The target was RNA pyrophosphohydrolase from Novosphingobium aromaticivorans.

Target sequence: MNDAFAGLPYRPCVGVMLVNSQGRVFVGRRIDDKDGVAWQMPQGGIDDGEELHPAALRELSEETGVAAELVTIIAESREEHLYDLPDELIGKLWGGQYRGQRQKWLLLRFAGEDTDIRLDAHDPAEFSEWRWVEPEQLPDLIVPFKRRVYRQVVDEFRDLI

Starting minibinder sequence: SIEDMTEEEKIRKVQSSLIKWFEQLIREAKAEGDEEQVGDKADIEALLEKIKAGSLAGMRLAVMFISIFFNVNGRELTYAMLQ

Backbone model:
């Protein structure tokens, strides 16, 4: 790591594992994924001054249209997951303010129906498709770079699904 | 400026950036003893070889993977590479 960047903070982010009553997990395909190469769980940045739980509910609603009253927060991951930007990207992404991302995960239980999921509720839409998948499938569905994180999150939350 | 670059120049700039990024991510994961953090090593190395060979499909896939990894859209990432 370049010493010139040692003082920059990590961008705070939250990820959401949304499980339904059958123990299956929500994944979406990003609308810009033209070749259909990956599925992912919802995630996004935490705004300045925003608390973790409100941020998770906001990101879920923005990306899936799922209303906060249809979910219950069951757990938070014990640890944050840190990811450093390559040195050359520092200064070119996120206004140069961050050296990388730090991400917390939440387990949310969905009490709604499939028709309560509306990918077009927010403009621009984040996802073009969605599905329920078995938790064990998650590491194989995400891009290789996030396989470890998804496996760790699944393992941590497994007994609570 | 980006407006003055030929398509060939843009492709070469993206290729160079992707190679540097993949190599740094692999290097840092190895240094922490956490090679799984960058995914299956064989898959990542195979994609890096396609990028080095100038495969446009390989570069498109790499941009998508990195954009998902850092939670940015692919257009934003490509623009950053060209600066």
């Amino acid at each position: 790591m370049n010493d010139a960047f040692a003082g920059l903070p990590y961008r705070p982010c939250v990820g959401v594992m949304l499980v339904n009553s059958q123990g299956r997990v929500f994944v979406g395909r990003r609308i810009d994924d033209k070749d259909g190469v990956a599925w992912q769980m919802p995630q996004g940045g935490i705004d300045d001054g925003e608390e973790l739980h409100p941020a998770a509910l906001r990101e879920l609603s923005e990306e899936t249209g799922v209303a906060a009253e249809l979910v219950t927060i069951i757990a938070e991951s014990r640890e944050e997951h840190l990811y450093d930007l390559p040195d050359e990207l520092i200064g070119k992404l996120w206004g140069g303010q961050y050296r990388g991302q730090r991400q917390k995960w939440l387990l949310l239980r969905f009490a709604g129906e499939d028709t309560d999921i509306r990918l077009d509720a927010h403009d621009p839409a984040e996802f073009s498709e969605w599905r329920w998948v078995e938790p064990e499938q998650l590491p194989d569905l995400i891009v290789p770079f996030k396989r470890r994180v998804y496996r760790q999150v699944v393992d941590e939350f497994r007994d609570l699904i | 400026s980006i407006e003055d670059m030929t398509e060939e120049e843009k492709i070469r700039k993206v290729q160079s950036s992707l190679i540097k990024w993949f190599e740094q991510l692999i290097r840092e994961a190895k240094a922490e003893g956490d090679e799984e953090q960058v995914g299956d090593k064989a898959d990542i190395e195979a994609l890096l070889e396609k990028i080095k060979a100038g495969s446009l499909a390989g570069m498109r896939l790499a941009v998508m993977f990195i954009s998902i990894f850092f939670n940015v859209n692919g257009r934003e990432l490509t623009y950053a590479m060209l600066q």

All structures and binding effects here were model predictions and may differ from what experiments would show.

## Mutant F70N

F70N replaced a phenylalanine in binder helix 3 that lay against target D84, L85, P86 and W94. Predicted binding dropped, and the starting design remained the template. N70 kept only the L85 packing. New hydrogen bonds, including one from its backbone to target Q101, apparently could not make up for the lost nonpolar surface.

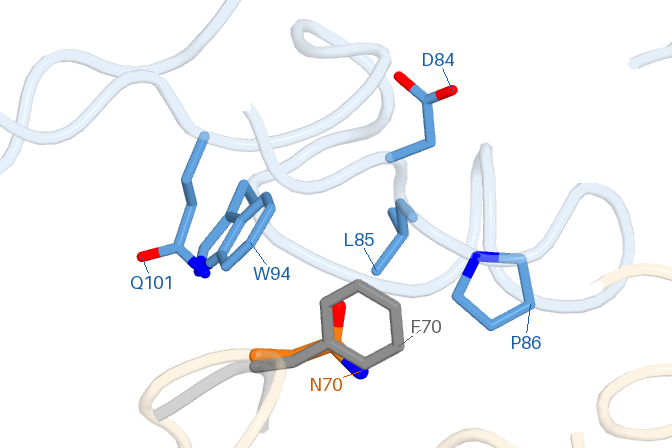
F70N, with the old side chain in gray, the new one in orange, and target D84, L85, P86, W94 and Q101 in blue. The close-ups each come from a single predicted structure, whose polar contacts are dashed; some don't hold up in repeat predictions, and the text doesn't count them.

## Mutant F69D

F69D put an acid in place of the neighboring ring, which contacted target Y83, F145 and K146. Computed binding strength persisted, and the mutation was not kept. D69 lost Y83 but still met F145 and K146, adding a backbone hydrogen bond to the latter. A negative charge near that lysine may have offset the reduced packing.

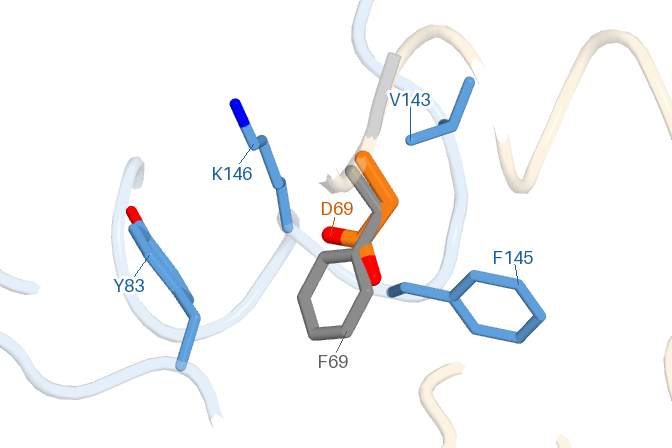
F69D with target Y83, V143, F145 and K146.

## Mutant I68Y

I68Y enlarged a helix 3 residue that touched target R30 and V143 and made a backbone hydrogen bond to K146. Modelled binding was preserved, and the template stood. Y68 added target A38 but lost the K146 bond. The binder also shifted, gaining contacts with target D87 and E88 while losing some with D32, V37 and R148, perhaps an even trade.

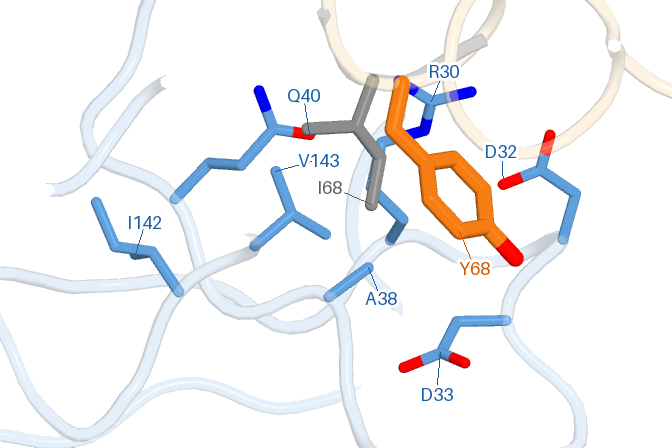
I68Y with nearby target residues, including R30, A38 and V143.

## Mutant L77K

L77K introduced a charge in helix 4, where leucine only grazed target L89. The predicted interface became far weaker, and the mutation was discarded. The binder could not be placed reliably, so no contacts explained the loss. Lysine may have disrupted nonpolar packing within the binder or beside L89.

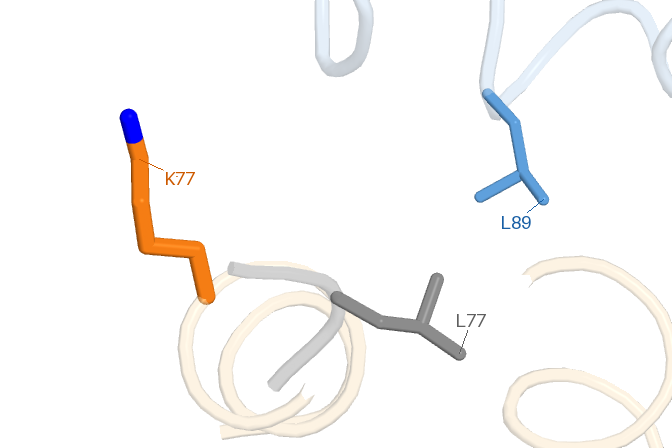
L77K with target L89.

## Mutant R60L

R60L removed a helix 3 arginine in marginal contact with target D35. The mutant was predicted to engage the target about as tightly as the template and was not adopted. L60 made no lasting target contact, and binder G74 lost its backbone hydrogen bond to target D32. Neither interaction seemed essential.

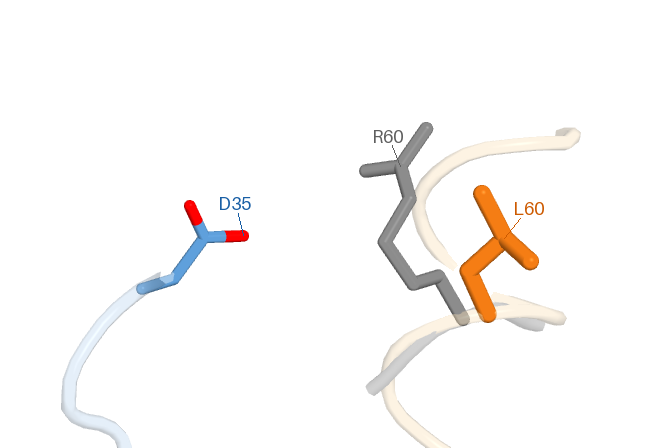
R60L with target D35.

## Mutant K20F

K20F replaced a helix 1 lysine that formed a salt bridge with target E88. Binding held steady in the model, and K20 stayed. F20 scarcely reached E88, suggesting that the bridge contributed little.

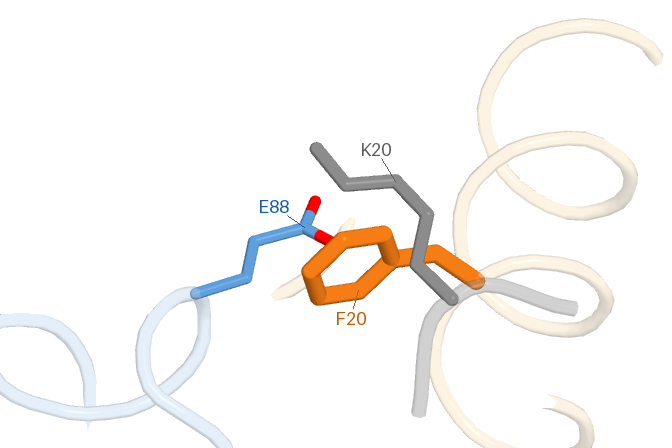
K20F with target E88.

## Mutant K20N

K20N exchanged the same partner of target E88 for a short, neutral amide. Predicted binding strength was about the same, leaving the template unchanged. N20 also only brushed E88. Tolerance of two such different side chains implied a permissive position.

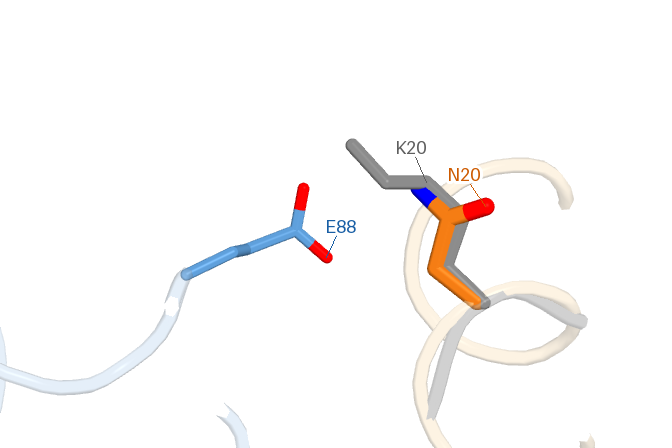
K20N with target E88.

## Mutant L61F

L61F placed a ring in helix 3 where leucine rested on target V37. Computed binding was preserved, and the mutation was set aside. F61 still met V37. Binder F22 and F65 lost contact with target F145 while binder A29 and D40 gained it, so the extra bulk seemed merely to redistribute interactions.

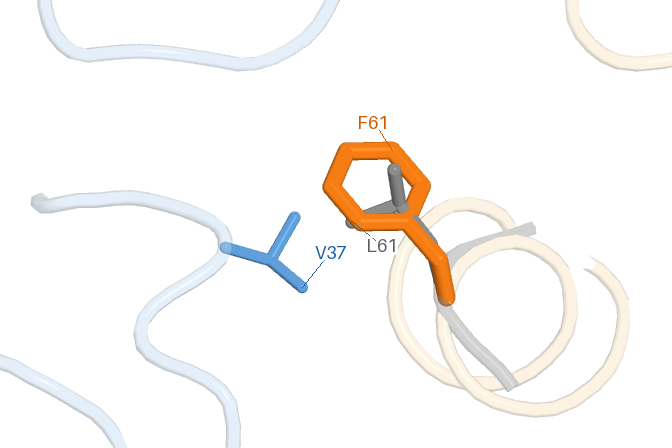
L61F with target V37.

## Mutant D43E

D43E lengthened a helix 2 acid that hardly reached target R147. The modelled interface became stronger, and this mutant became the template. E43 formed a salt bridge with R147 and leaned on target P144, while hydrogen bonds to target E88 and Q101 appeared elsewhere. The extra methylene probably brought the same charge within pairing distance.

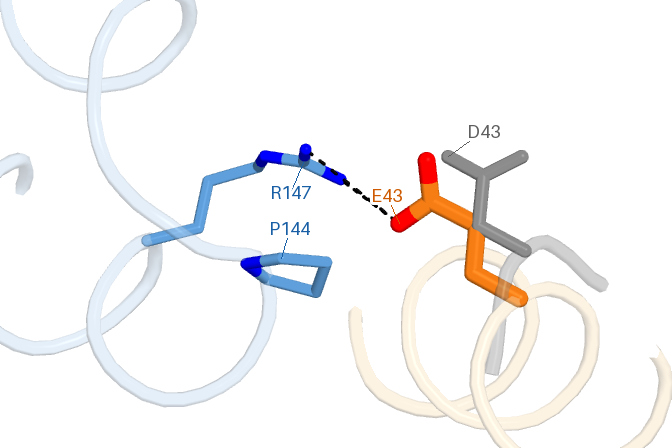
D43E with target P144 and R147.

## Mutant K41I

K41I replaced a helix 2 lysine that had no persistent target contact. The mutant was predicted to bind more tightly than the D43E template, and both mutations were carried forward. I41 settled against target F145, and binder Q37 reached target R148. A branched hydrocarbon likely suited the aromatic surface better than a flexible, charged chain.

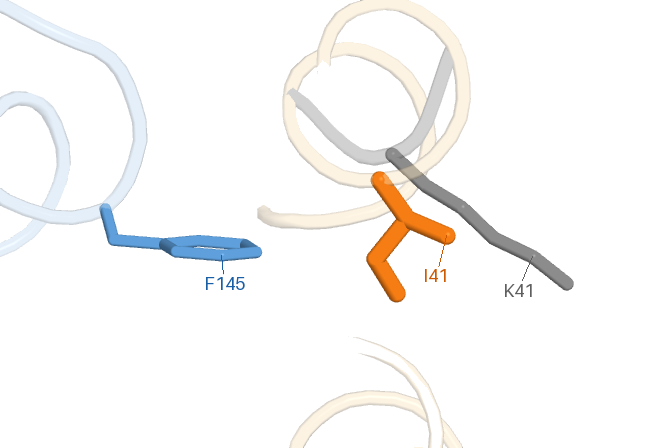
K41I with target F145.

## Mutant F69Y

F69Y added a hydroxyl to the helix 3 ring adjoining target Y83, F145 and K146. Predicted binding held level, and F69 was retained. Y69 kept these partners and made a backbone hydrogen bond to K146. As with F69D, that bond came with no evident net gain.

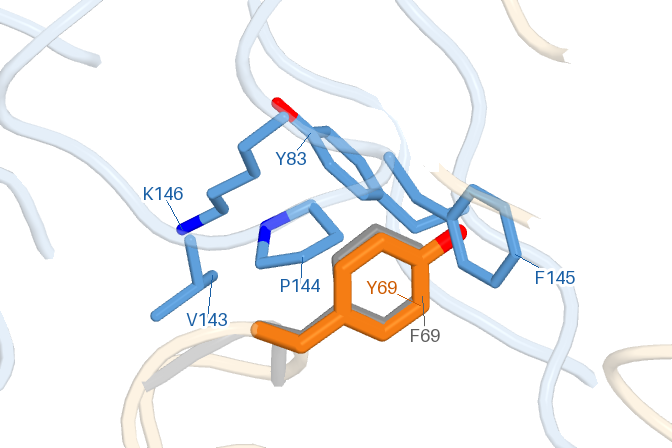
F69Y with target Y83, V143, P144, F145 and K146.

## Mutant W21I

W21I shrank a helix 1 residue that covered target P86, E88 and L89. Computed binding strength grew, and the mutation joined the template. I21 touched the same residues. Binder S17 gained packing and K20 a salt bridge with target E88, and binder F22 met target F145, although binder Q24 and D40 each gave up an interaction. The smaller side chain may have let helix 1 seat better.

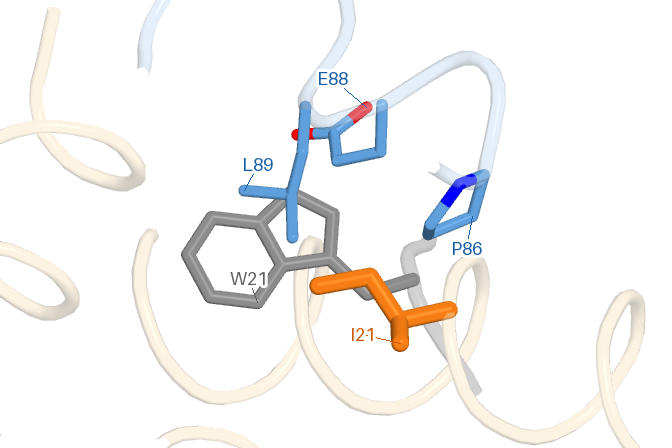
W21I with target P86, E88 and L89.

## Mutant F70L

F70L removed the helix 3 ring that now contacted target Y83, D84, L85, P86 and W94. Modelled binding was maintained, and the template kept F70. L70 retained L85, P86 and the backbone hydrogen bond to target Q101. The contrast with asparagine, albeit on an earlier template, suggested that hydrophobicity mattered more than aromaticity.

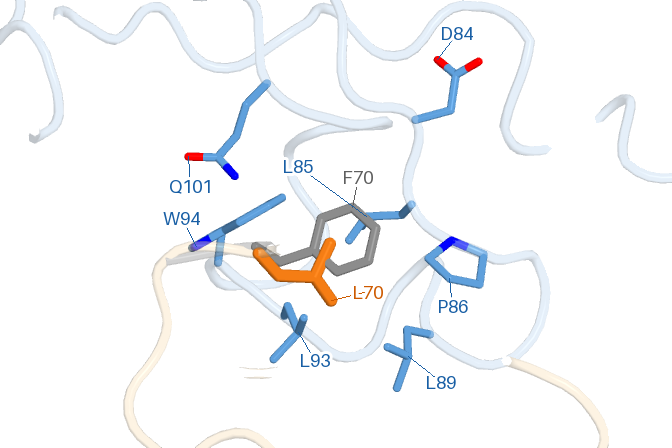
F70L with target residues including D84, L85, P86, W94 and Q101.

## Mutant F65H

F65H put a more polar ring in helix 3, where phenylalanine spanned target V37, V143, P144 and F145. The predicted interface became neither stronger nor weaker, and the mutation was not kept. H65 reached the same residues, probably because its flat ring filled a similar space.

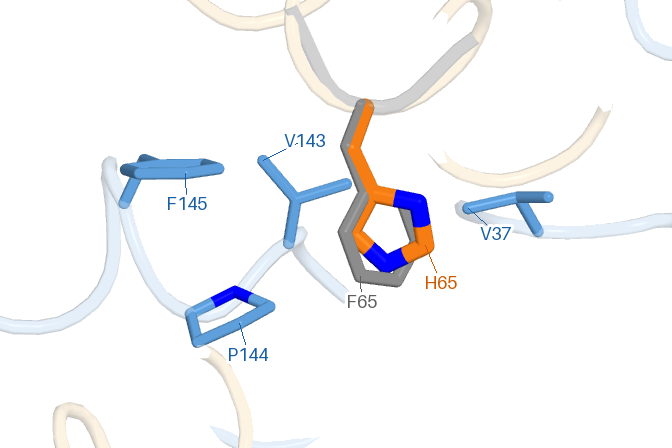
F65H with target V37, V143, P144 and F145.

## Mutant F65L

F65L substituted an aliphatic side chain for the same ring on target V37 and V143 to F145. The mutant was expected to bind about as tightly as the template, which was retained. L65 touched only V143, implying that the ring's broader coverage was dispensable.

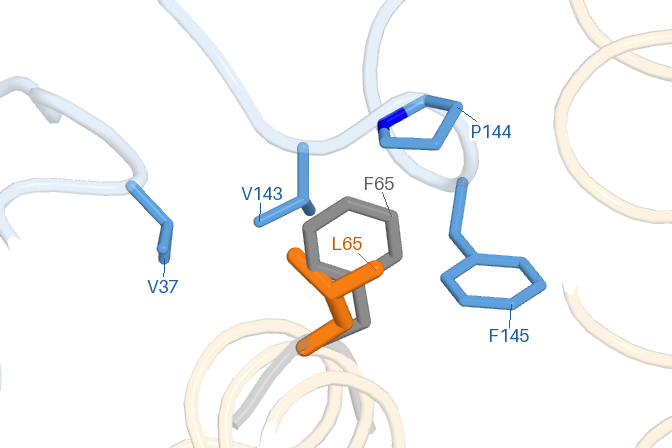
F65L with target V37, V143, P144 and F145.

## Mutant D40E

D40E extended a helix 2 acid that formed salt bridges with target R147 and R151. Computed binding held steady, and D40 stayed. E40 still lay against R147 but paired only with R151. Extra length presumably offered nothing where aspartate already reached its partners.

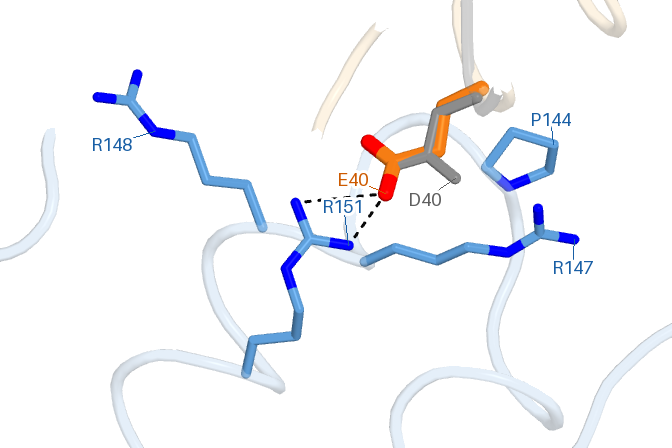
D40E with target P144, R147, R148 and R151.

## Final design and target preferences

The best design carried K41I, D43E and W21I, and its predicted binding was far better than that of the start.

Final sequence: SIEDMTEEEKIRKVQSSLIKIFEQLIREAKAEGDEEQVGDIAEIEALLEKIKAGSLAGMRLAVMFISIFFNVNGRELTYAMLQ

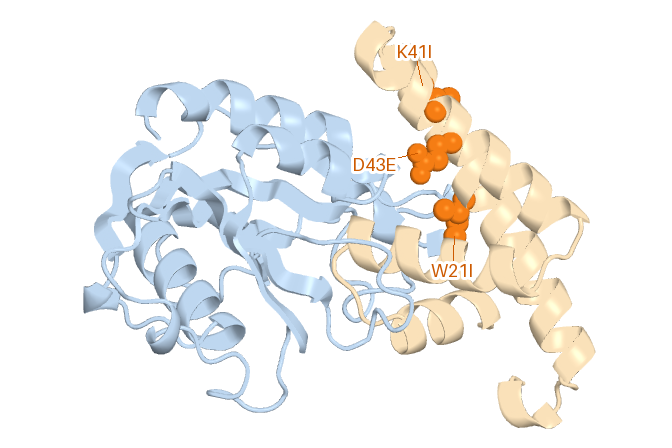
The final complex, with the target in pale blue, the binder in pale orange and the side chains that differ from the start as orange spheres.

The predictions favored nonpolar coverage of two target patches. In the confidently modelled final complex, binder F22, L25, I44, F65, I66 and F69 surrounded target F145, while binder I21, F70, V72 and L77 covered the region from target L85 to W94. Isoleucine was preferred to tryptophan at binder position 21, and position 70 accepted phenylalanine or leucine. Isoleucine also outperformed lysine at 41, although its F145 contact did not persist in the final complex, so its benefit may have been indirect.

At target R147, R148 and R151, the predictions favored acids able to reach a partner: glutamate at binder position 43 and either acid at 40, with binder E32, D34 and E36 supplying further salt bridges. The backbones of binder S67, I68, F70 and V72 added hydrogen bonds to target R30, K146 and Q101.

Binder positions 20, 60, 61, 65, 68 and 69 tolerated the single mutations tried, even some that removed contacts. The changes to avoid, according to the predictions, were a small polar residue such as asparagine at 70 and, above all, lysine at 77, where slight target contact was a poor guide to the leucine's importance.